The binder covered a largely hydrophobic patch on an Mth938-like domain-containing protein from Comamonadaceae. The patch comprised a loop bearing a phenylalanine, the helix that followed it and a neighboring strand. The binder, a 69-residue miniprotein, met this surface with its third and fourth helices and its C-terminal tail.

Target sequence: MQLHSDHADVQMVTAYGPGWIAVDKIEHQGNIVMASSGFLRPWNCTSFDSLTAEHFAALAELNAELIIFGSGAKLRFVHPSWLQPLMAKRIGFETMDTHAACRTYNVLAAEGRNVIAALILE

Starting binder sequence: QIESLIEDIAEMTIDELVRFLLRYRGESGAFYRIWYVAYVKYRKSGMSEEEAERLFDEIARRLEEAMNQ

Computed backbone of the complex, before any changes:
């Protein structure tokens, strides 16, 4: 699926399909953390089932206003105790399937929001 | 509105909590506040870490079944 962006100077998801996304037309097949501020890196996890509380504590240290968690092909919930570092810093948290997360990230990033997408590409 | 409902969370059965969370499925901010606050209240009311883990695994299973359709 191809996506359109109104803000060429903010990194955007430009396409996606099963198991992959493209950020500014560069394809990624591994799990990803990306920020509207321009930060992008591999997410240090191999699957949804390999996630731990430490992954979410590390996200809290990035100081976004909002974390969009793409949980893979389907919406899946993480343990509520893992959200403690986000709640302590008043960082917003939303979970959805990964393709919905890409669309939501693009909308919020285009609005100038300080948002991070943490994406499981399964 | 949800503040008074949040205070009653520790008294809810699993069925009541699942239905309560589903009422907020379109309101992500409220949903995840309820999700987190429920856990904290159960632990502070004396529920063990093991019991809370089992409970929230079951709640998640029911929510995922309902919300992924």
């Amino acid at each position: 699926m191809q996506l359109h962006s109104d803000h060429a100077d903010v990194q955007m998801v430009t396409a996606y399909g099963p198991g992959w996304i493209a950020v500014d037309k560069i394809e990624h097949q591994g799990n990803i953390v990306m920020a509207s501020s321009g930060f992008l890196r591999p997410w240090n996890c191999t699957s949804f089932d390999s996630l731990t509380a430490e992954h979410f504590a590390a996200l809290a240290e990035l100081n976004a206003e909002l974390i969009i968690f793409g949980s893979g092909a389907k919406l899946r919930f993480v343990h509520p105790s893992w959200l403690q570092p986000l709640m302590a810093k008043r960082i917003g948290f939303e979970t959805m399937d990964t393709h919905a997360a890409c669309r939501t990230y693009n909308v919020l990033a285009a609005e100038g929001r300080n948002v991070i997408a943490a994406l499981i590409l399964e | 509105q949800i503040e008074s409902l949040i205070e009653d969370i520790a008294e809810m059965t699993i069925d009541e909590l699942v239905r309560f969370l589903l009422r907020y499925r379109g309101e992500s901010g409220a949903f995840y506040r309820i999700w987190y606050v429920a856990y904290v209240k159960y632990r502070k009311s004396g529920m063990s870490e093991e019991e809370a883990e089992r409970l929230f695994d079951e709640i998640a299973r029911r929510l995922e079944e309902a919300m992924n359709q």

All structures and binding effects described here were predicted by computer, and none was measured. Each mutant carried one replacement and was compared with the reference, the best design up to that point.

## Glu53 to proline

In the binder's fourth helix, p.Glu53Pro replaced a glutamate that only grazed His79 of the target loop. Predicted affinity fell. Proline made equally little contact with the histidine, and the likely cost lay within the binder, since proline lacks the amide hydrogen needed for regular helical hydrogen bonding.

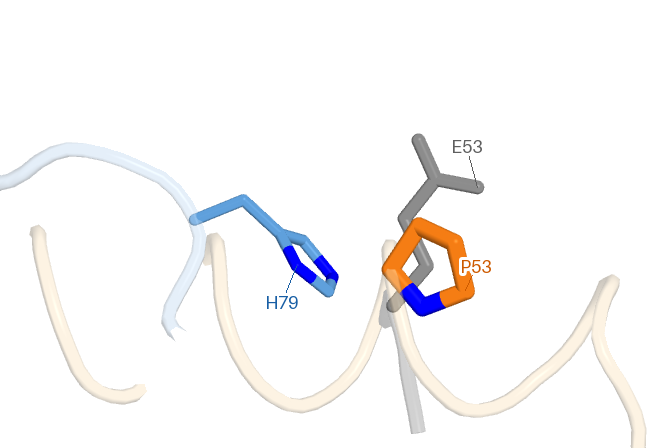
The p.Glu53Pro site beside target His79, with the old side chain in gray, the new one in orange and the target in blue. The close-ups each come from a single predicted structure, whose polar contacts are dashed; the text goes by what most predictions agree on, which may be fewer bonds.

## Glu64 to aspartate

Glu64, farther along the same helix, lay against target Arg76 and Phe77 and hydrogen-bonded to the Phe77 backbone. Shortening it by p.Glu64Asp was predicted to diminish binding greatly. The complex could no longer be modelled with confidence, so its contacts were unknown. Aspartate preserved the charge but plausibly lacked the reach.

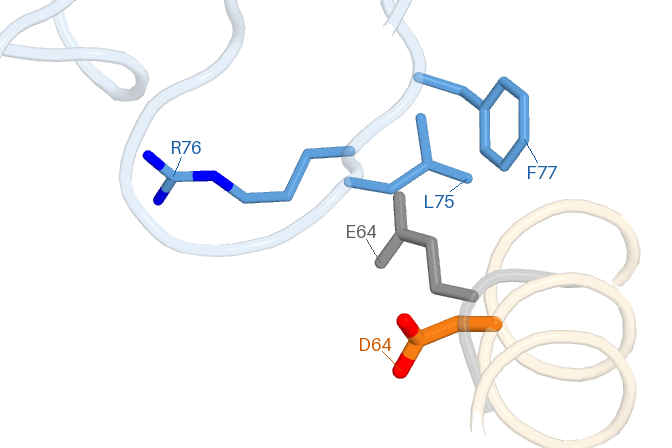
The p.Glu64Asp site with target Leu75, Arg76 and Phe77.

## Asn68 to methionine

The replacement p.Asn68Met altered the binder's tail, where asparagine touched target Lys74 and Leu75 and hydrogen-bonded to the Leu75 backbone. This mutant was inferior by the score. Methionine kept no consistent contact with the target, probably because it had no amide to tether it to the loop.

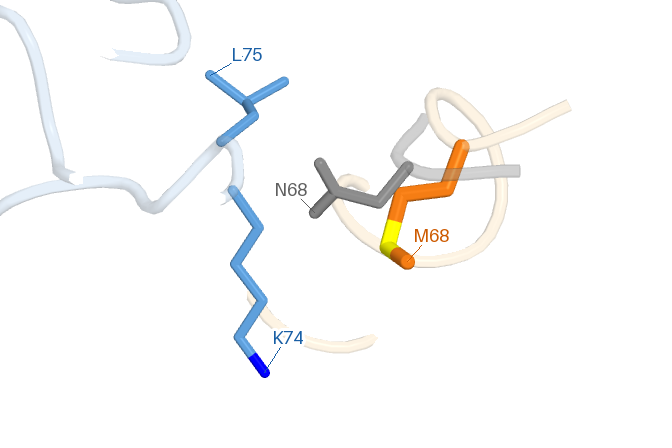
The p.Asn68Met site with target Lys74 and Leu75.

## Ala60 to glutamine

With p.Ala60Gln, a longer, polar side chain replaced a fourth-helix alanine that had just brushed target Phe77. The change was expected to hurt. Glutamine rested on Phe77 and hydrogen-bonded to its backbone, but binder Trp35 lost its bond to the target Val78 backbone, and binder Tyr36 took over from Tyr39 against target Pro80 and Ser81. The added bulk may have displaced the third helix.

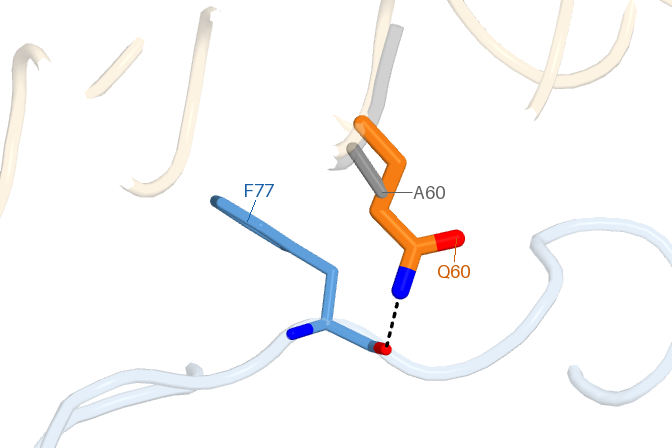
The p.Ala60Gln site next to target Phe77.

## Glu53 to serine

The glutamate at the fringe of target His79 was exchanged for a small hydroxyl-bearing residue in p.Glu53Ser. Predicted affinity rose, and this mutant became the reference. Serine formed a hydrogen bond to His79, which neither glutamate nor proline had done, suggesting that a short polar group suited the spacing. Elsewhere, binder Tyr32 moved its hydrogen bond from the side chain of target Thr95 to the backbone.

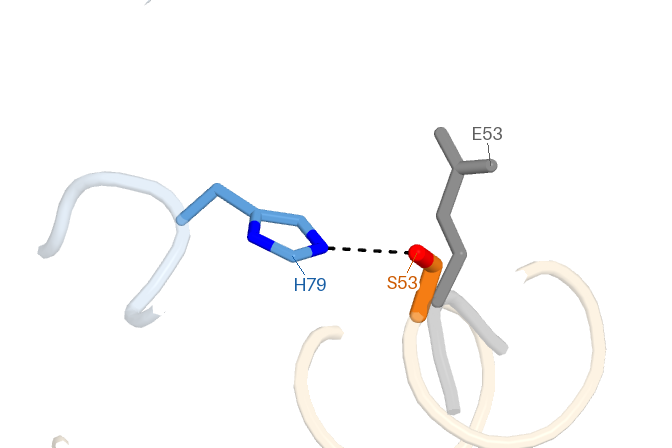
The p.Glu53Ser site beside target His79.

## Arg33 to lysine

Arg33 of the binder's third helix made only glancing contact with Met87 of the target helix, and p.Arg33Lys conserved its charge. Predicted binding was essentially unchanged, so arginine stayed. Lysine was just as peripheral, and the guanidinium group appeared to have no special role.

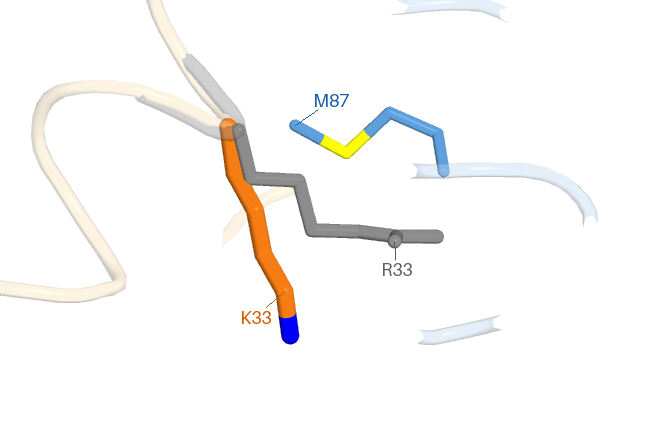
The p.Arg33Lys site near target Met87.

## Glu64 to alanine

In the reference, Glu64 lay along target Leu75, Arg76 and Phe77 and held its bond to the Phe77 backbone. Truncation by p.Glu64Ala caused a steep fall in predicted affinity. Alanine scarcely reached Leu75 and Phe77 and could form no such bond. Taken with the aspartate mutant, this implied that the site needed a polar group on a side chain long enough to reach the loop.

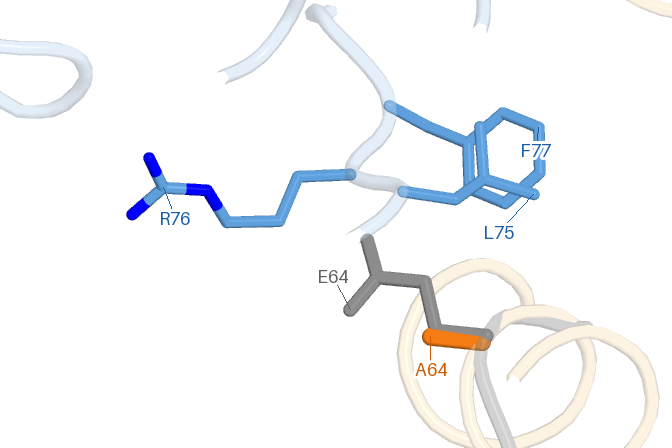
The p.Glu64Ala site with target Leu75, Arg76 and Phe77.

## Ser28 to alanine

The replacement p.Ser28Ala removed a hydroxyl from the third helix, where serine touched Glu94 of the target strand and hydrogen-bonded to it. The mutant was level with the reference by the score and was not retained. Alanine still lay against Glu94, while binder Tyr32 gained a bond to the target Thr95 side chain. The serine's bond was apparently dispensable or readily offset.

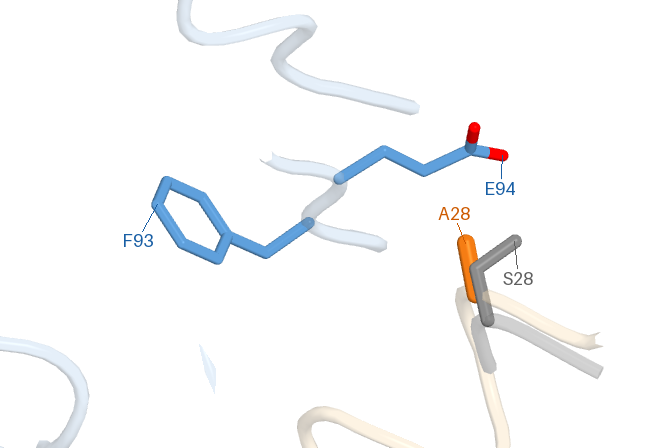
The p.Ser28Ala site with target Phe93 and Glu94.

## Leu63 to serine

Leu63 of the fourth helix was among the hydrophobic binder residues surrounding target Phe77, and p.Leu63Ser made it small and polar. The mutant was far inferior by the score. Serine still touched the ring, but the third helix lost the Trp35 bond to target Val78, the Tyr32 bond to Thr95 and the Ser28 contact with Glu94; Tyr32 bonded to the Val78 backbone instead. Leucine's bulk probably shaped the pocket for Phe77 and kept its neighbors in position.

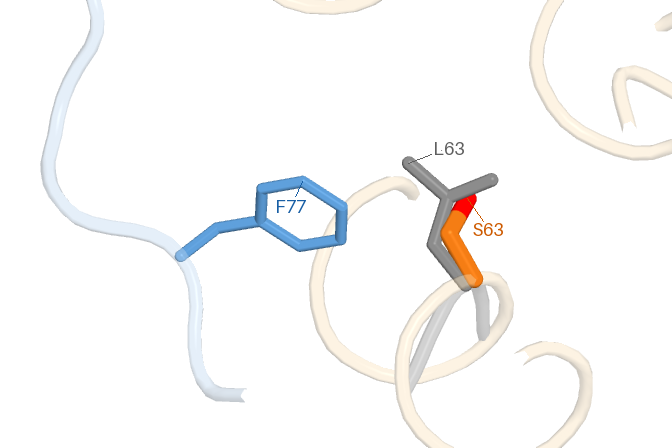
The p.Leu63Ser site against target Phe77.

## Asn68 to glutamine

In p.Asn68Gln, the tail residue that touched target Leu75 and bonded to its backbone was lengthened by a methylene group. This was predicted to diminish binding. Glutamine lost the bond and merely skimmed Lys74 and Leu75. Since methionine had also lost it, the site seemed to require both an amide and the shorter length of asparagine.

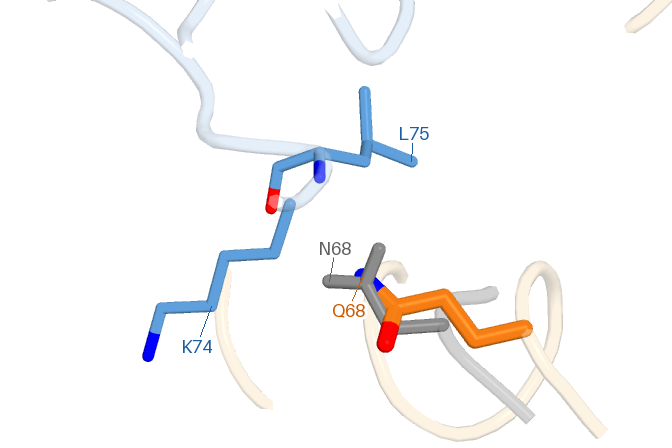
The p.Asn68Gln site with target Lys74 and Leu75.

## Trp35 to asparagine

Trp35 of the third helix spanned target Phe77 and Pro80 and hydrogen-bonded to the Val78 backbone between them. When p.Trp35Asn was introduced, predicted affinity fell sharply. Asparagine retained only the Pro80 contact, and binder Tyr32 left its bond to target Thr95 for one to Val78. A small amide evidently could not replace the indole, which combined a broad nonpolar face with a well-placed donor.

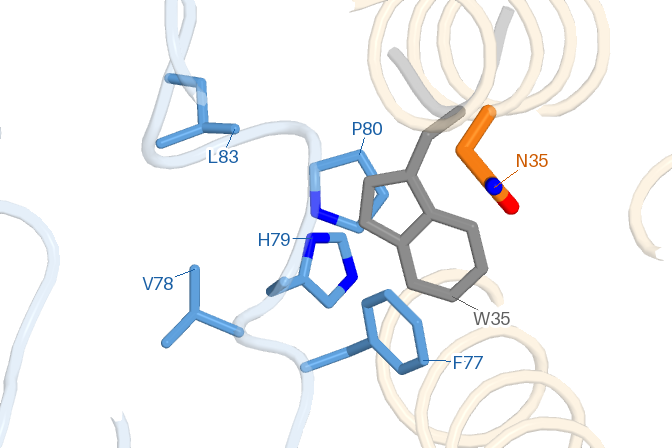
The p.Trp35Asn site with target Phe77, Val78, His79, Pro80 and Leu83.

## Ser28 to proline

The replacement p.Ser28Pro put a rigid ring in place of the serine that touched and hydrogen-bonded to target Glu94. The mutant was superior by the score and became the reference, carrying Ser53 with it. Proline stayed against Glu94 without the bond, and binder Met67 replaced Glu64 in contact with target Leu75. Alanine had also given up the bond but brought no benefit, so the gain may have come from proline stiffening the local backbone; the contacts alone did not explain it.

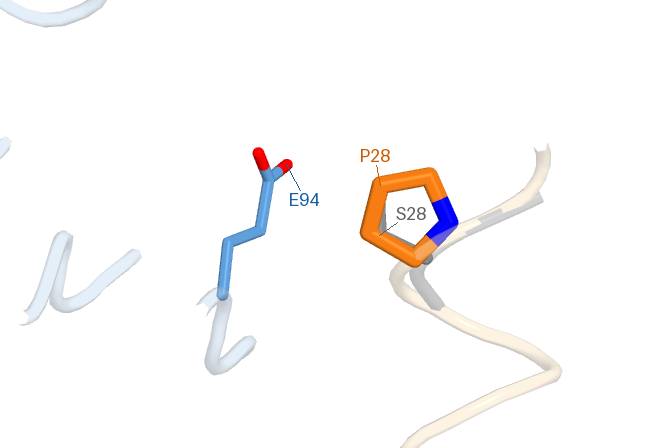
The p.Ser28Pro site beside target Glu94.

## Trp35 to histidine

A smaller aromatic ring was introduced by p.Trp35His, where tryptophan had covered target Phe77 and Pro80 and bonded to the Val78 backbone. The change was expected to hurt badly. Histidine touched both Phe77 and Pro80 but made no bond to Val78, while binder Pro28 lost target Glu94 and binder Tyr36 lost target Leu83. Like asparagine, it was probably too small both to fill the site and to reach the backbone.

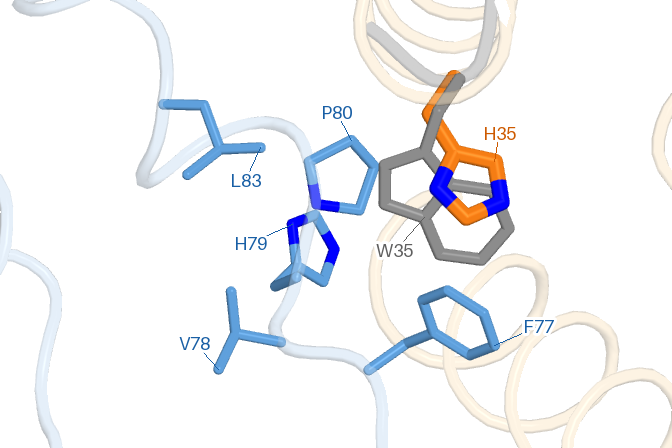
The p.Trp35His site with target Phe77, Val78, His79, Pro80 and Leu83.

## Leu63 to valine

With p.Leu63Val, the leucine resting on target Phe77 gave way to a shorter hydrophobic residue. Predicted affinity fell, though less than with serine. Valine still met the ring, but binder Ala60 no longer did. The order of leucine, valine and serine suggested that nonpolar volume mattered here, although valine's weaker preference for helices may also have contributed.

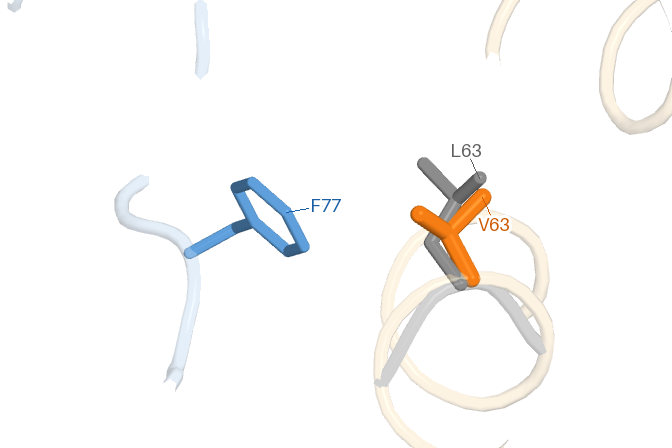
The p.Leu63Val site against target Phe77.

## Phe56 to isoleucine

Phe56 of the fourth helix sat on target Pro80, and p.Phe56Ile substituted an aliphatic side chain. Predicted binding hardly moved, and phenylalanine was kept. Isoleucine touched His79 as well as Pro80, and binder Tyr36 gained contact with target Pro80 and Ser81, while Tyr32 lost some packing on the strand. Hydrophobic cover seemed sufficient here without an aromatic ring.

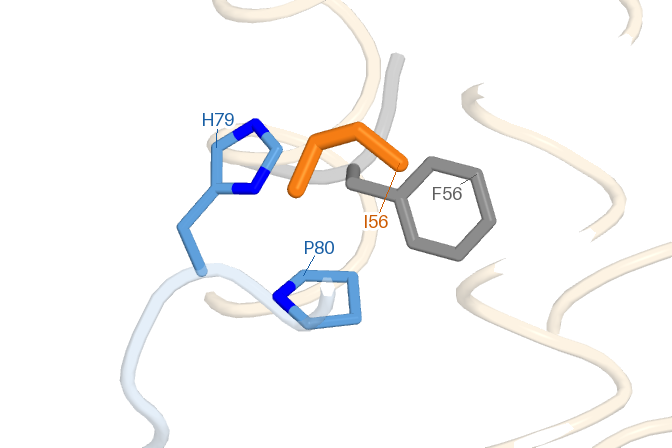
The p.Phe56Ile site with target His79 and Pro80.

## Tyr32 to methionine

Tyr32 of the third helix bridged target Phe77 and the strand residues Phe93, Glu94 and Thr95, hydrogen-bonding to the Thr95 backbone. Its replacement, p.Tyr32Met, was predicted to boost binding and joined Pro28 and Ser53 in the reference. Methionine touched the same residues without the bond, and binder Arg33 settled against target Met87. A flexible nonpolar chain may have fitted between the phenylalanines more easily, with no hydroxyl to strip of water.

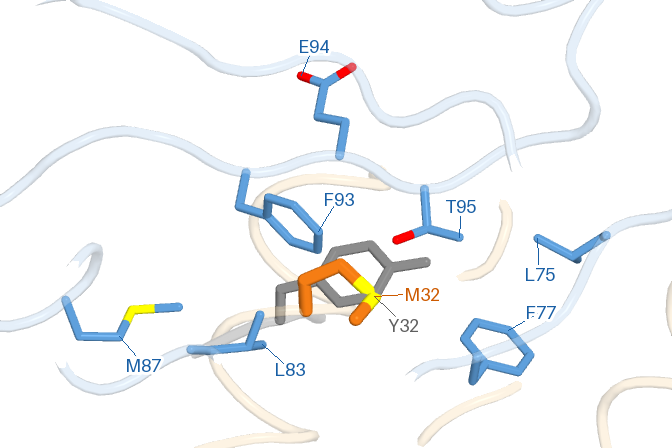
The p.Tyr32Met site with target Leu75, Phe77, Leu83, Met87, Phe93, Glu94 and Thr95.

## Val18 to alanine

The replacement p.Val18Ala trimmed a residue of the binder's second helix that had no lasting contact with the target. The score did not distinguish mutant from reference, and valine remained. Alanine was likewise out of contact, which probably accounted for the indifference.

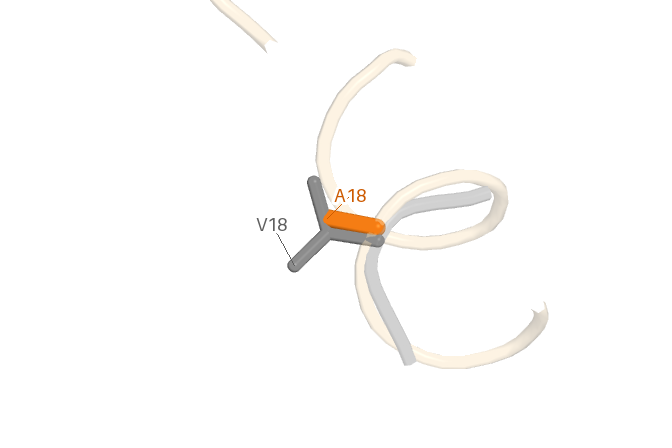
The p.Val18Ala site, with no target residue close enough to be drawn.

## Ile59 to leucine

Ile59 belonged to the fourth helix but did not consistently touch the target, and p.Ile59Leu exchanged it for its isomer. The replacement was expected neither to help nor to hurt and was not carried forward. Leucine made no regular target contact either, and presumably filled a similar space within the binder.

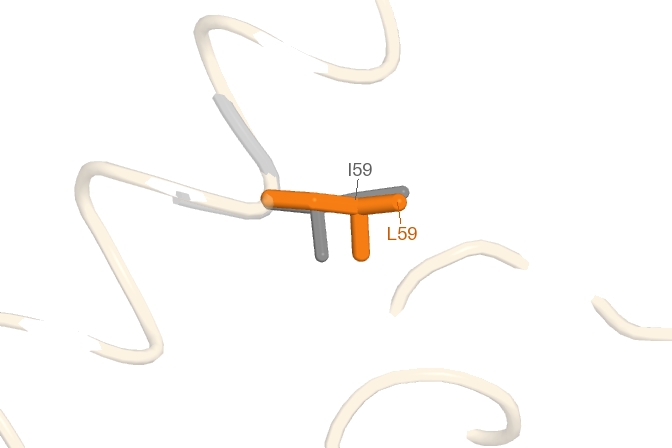
The p.Ile59Leu site, with no target residue near enough to be shown.

## The resulting design

The best design combined p.Ser28Pro, p.Tyr32Met and p.Glu53Ser. It was far superior to the starting binder by the score, and its interface was modelled with confidence.

Final binder sequence: QIESLIEDIAEMTIDELVRFLLRYRGEPGAFMRIWYVAYVKYRKSGMSEEEASRLFDEIARRLEEAMNQ

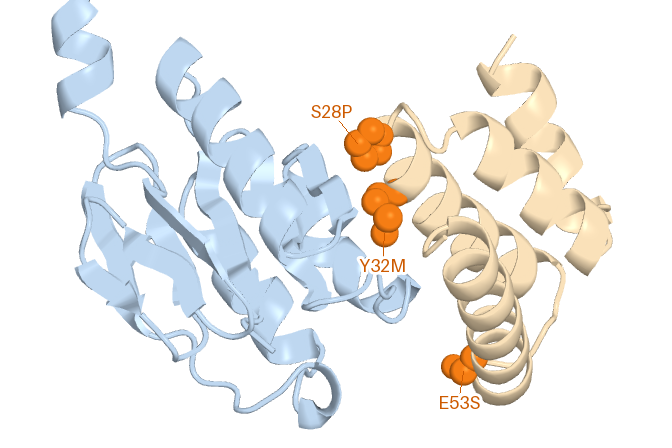
The final complex, with the target in pale blue, the binder in pale orange and the side chains that differ from the start as orange spheres.

The predictions favored a hydrophobic enclosure for target Phe77, built from binder Phe31, Met32, Trp35, Leu63 and Met67. Within it, they preferred a full-sized leucine at 63, the large indole at 35 and flexible methionine over tyrosine at 32. Tyr36 and Tyr39 lay along the target helix but were not varied, while position 56 accepted either aromatic or aliphatic cover for target Pro80.

They also favored side chains of the proper length to bond with the target loop: Trp35 to the Val78 backbone, Glu64 to the Phe77 backbone, Asn68 to the Leu75 backbone and Ser53 to His79. Along the target strand, close packing by Pro28 and Met32 served better than the original hydrogen-bonding residues. The changes to avoid, by these predictions, were shrinking residues 35, 63 or 64, lengthening Asn68, crowding position 60 with glutamine and placing proline at 53.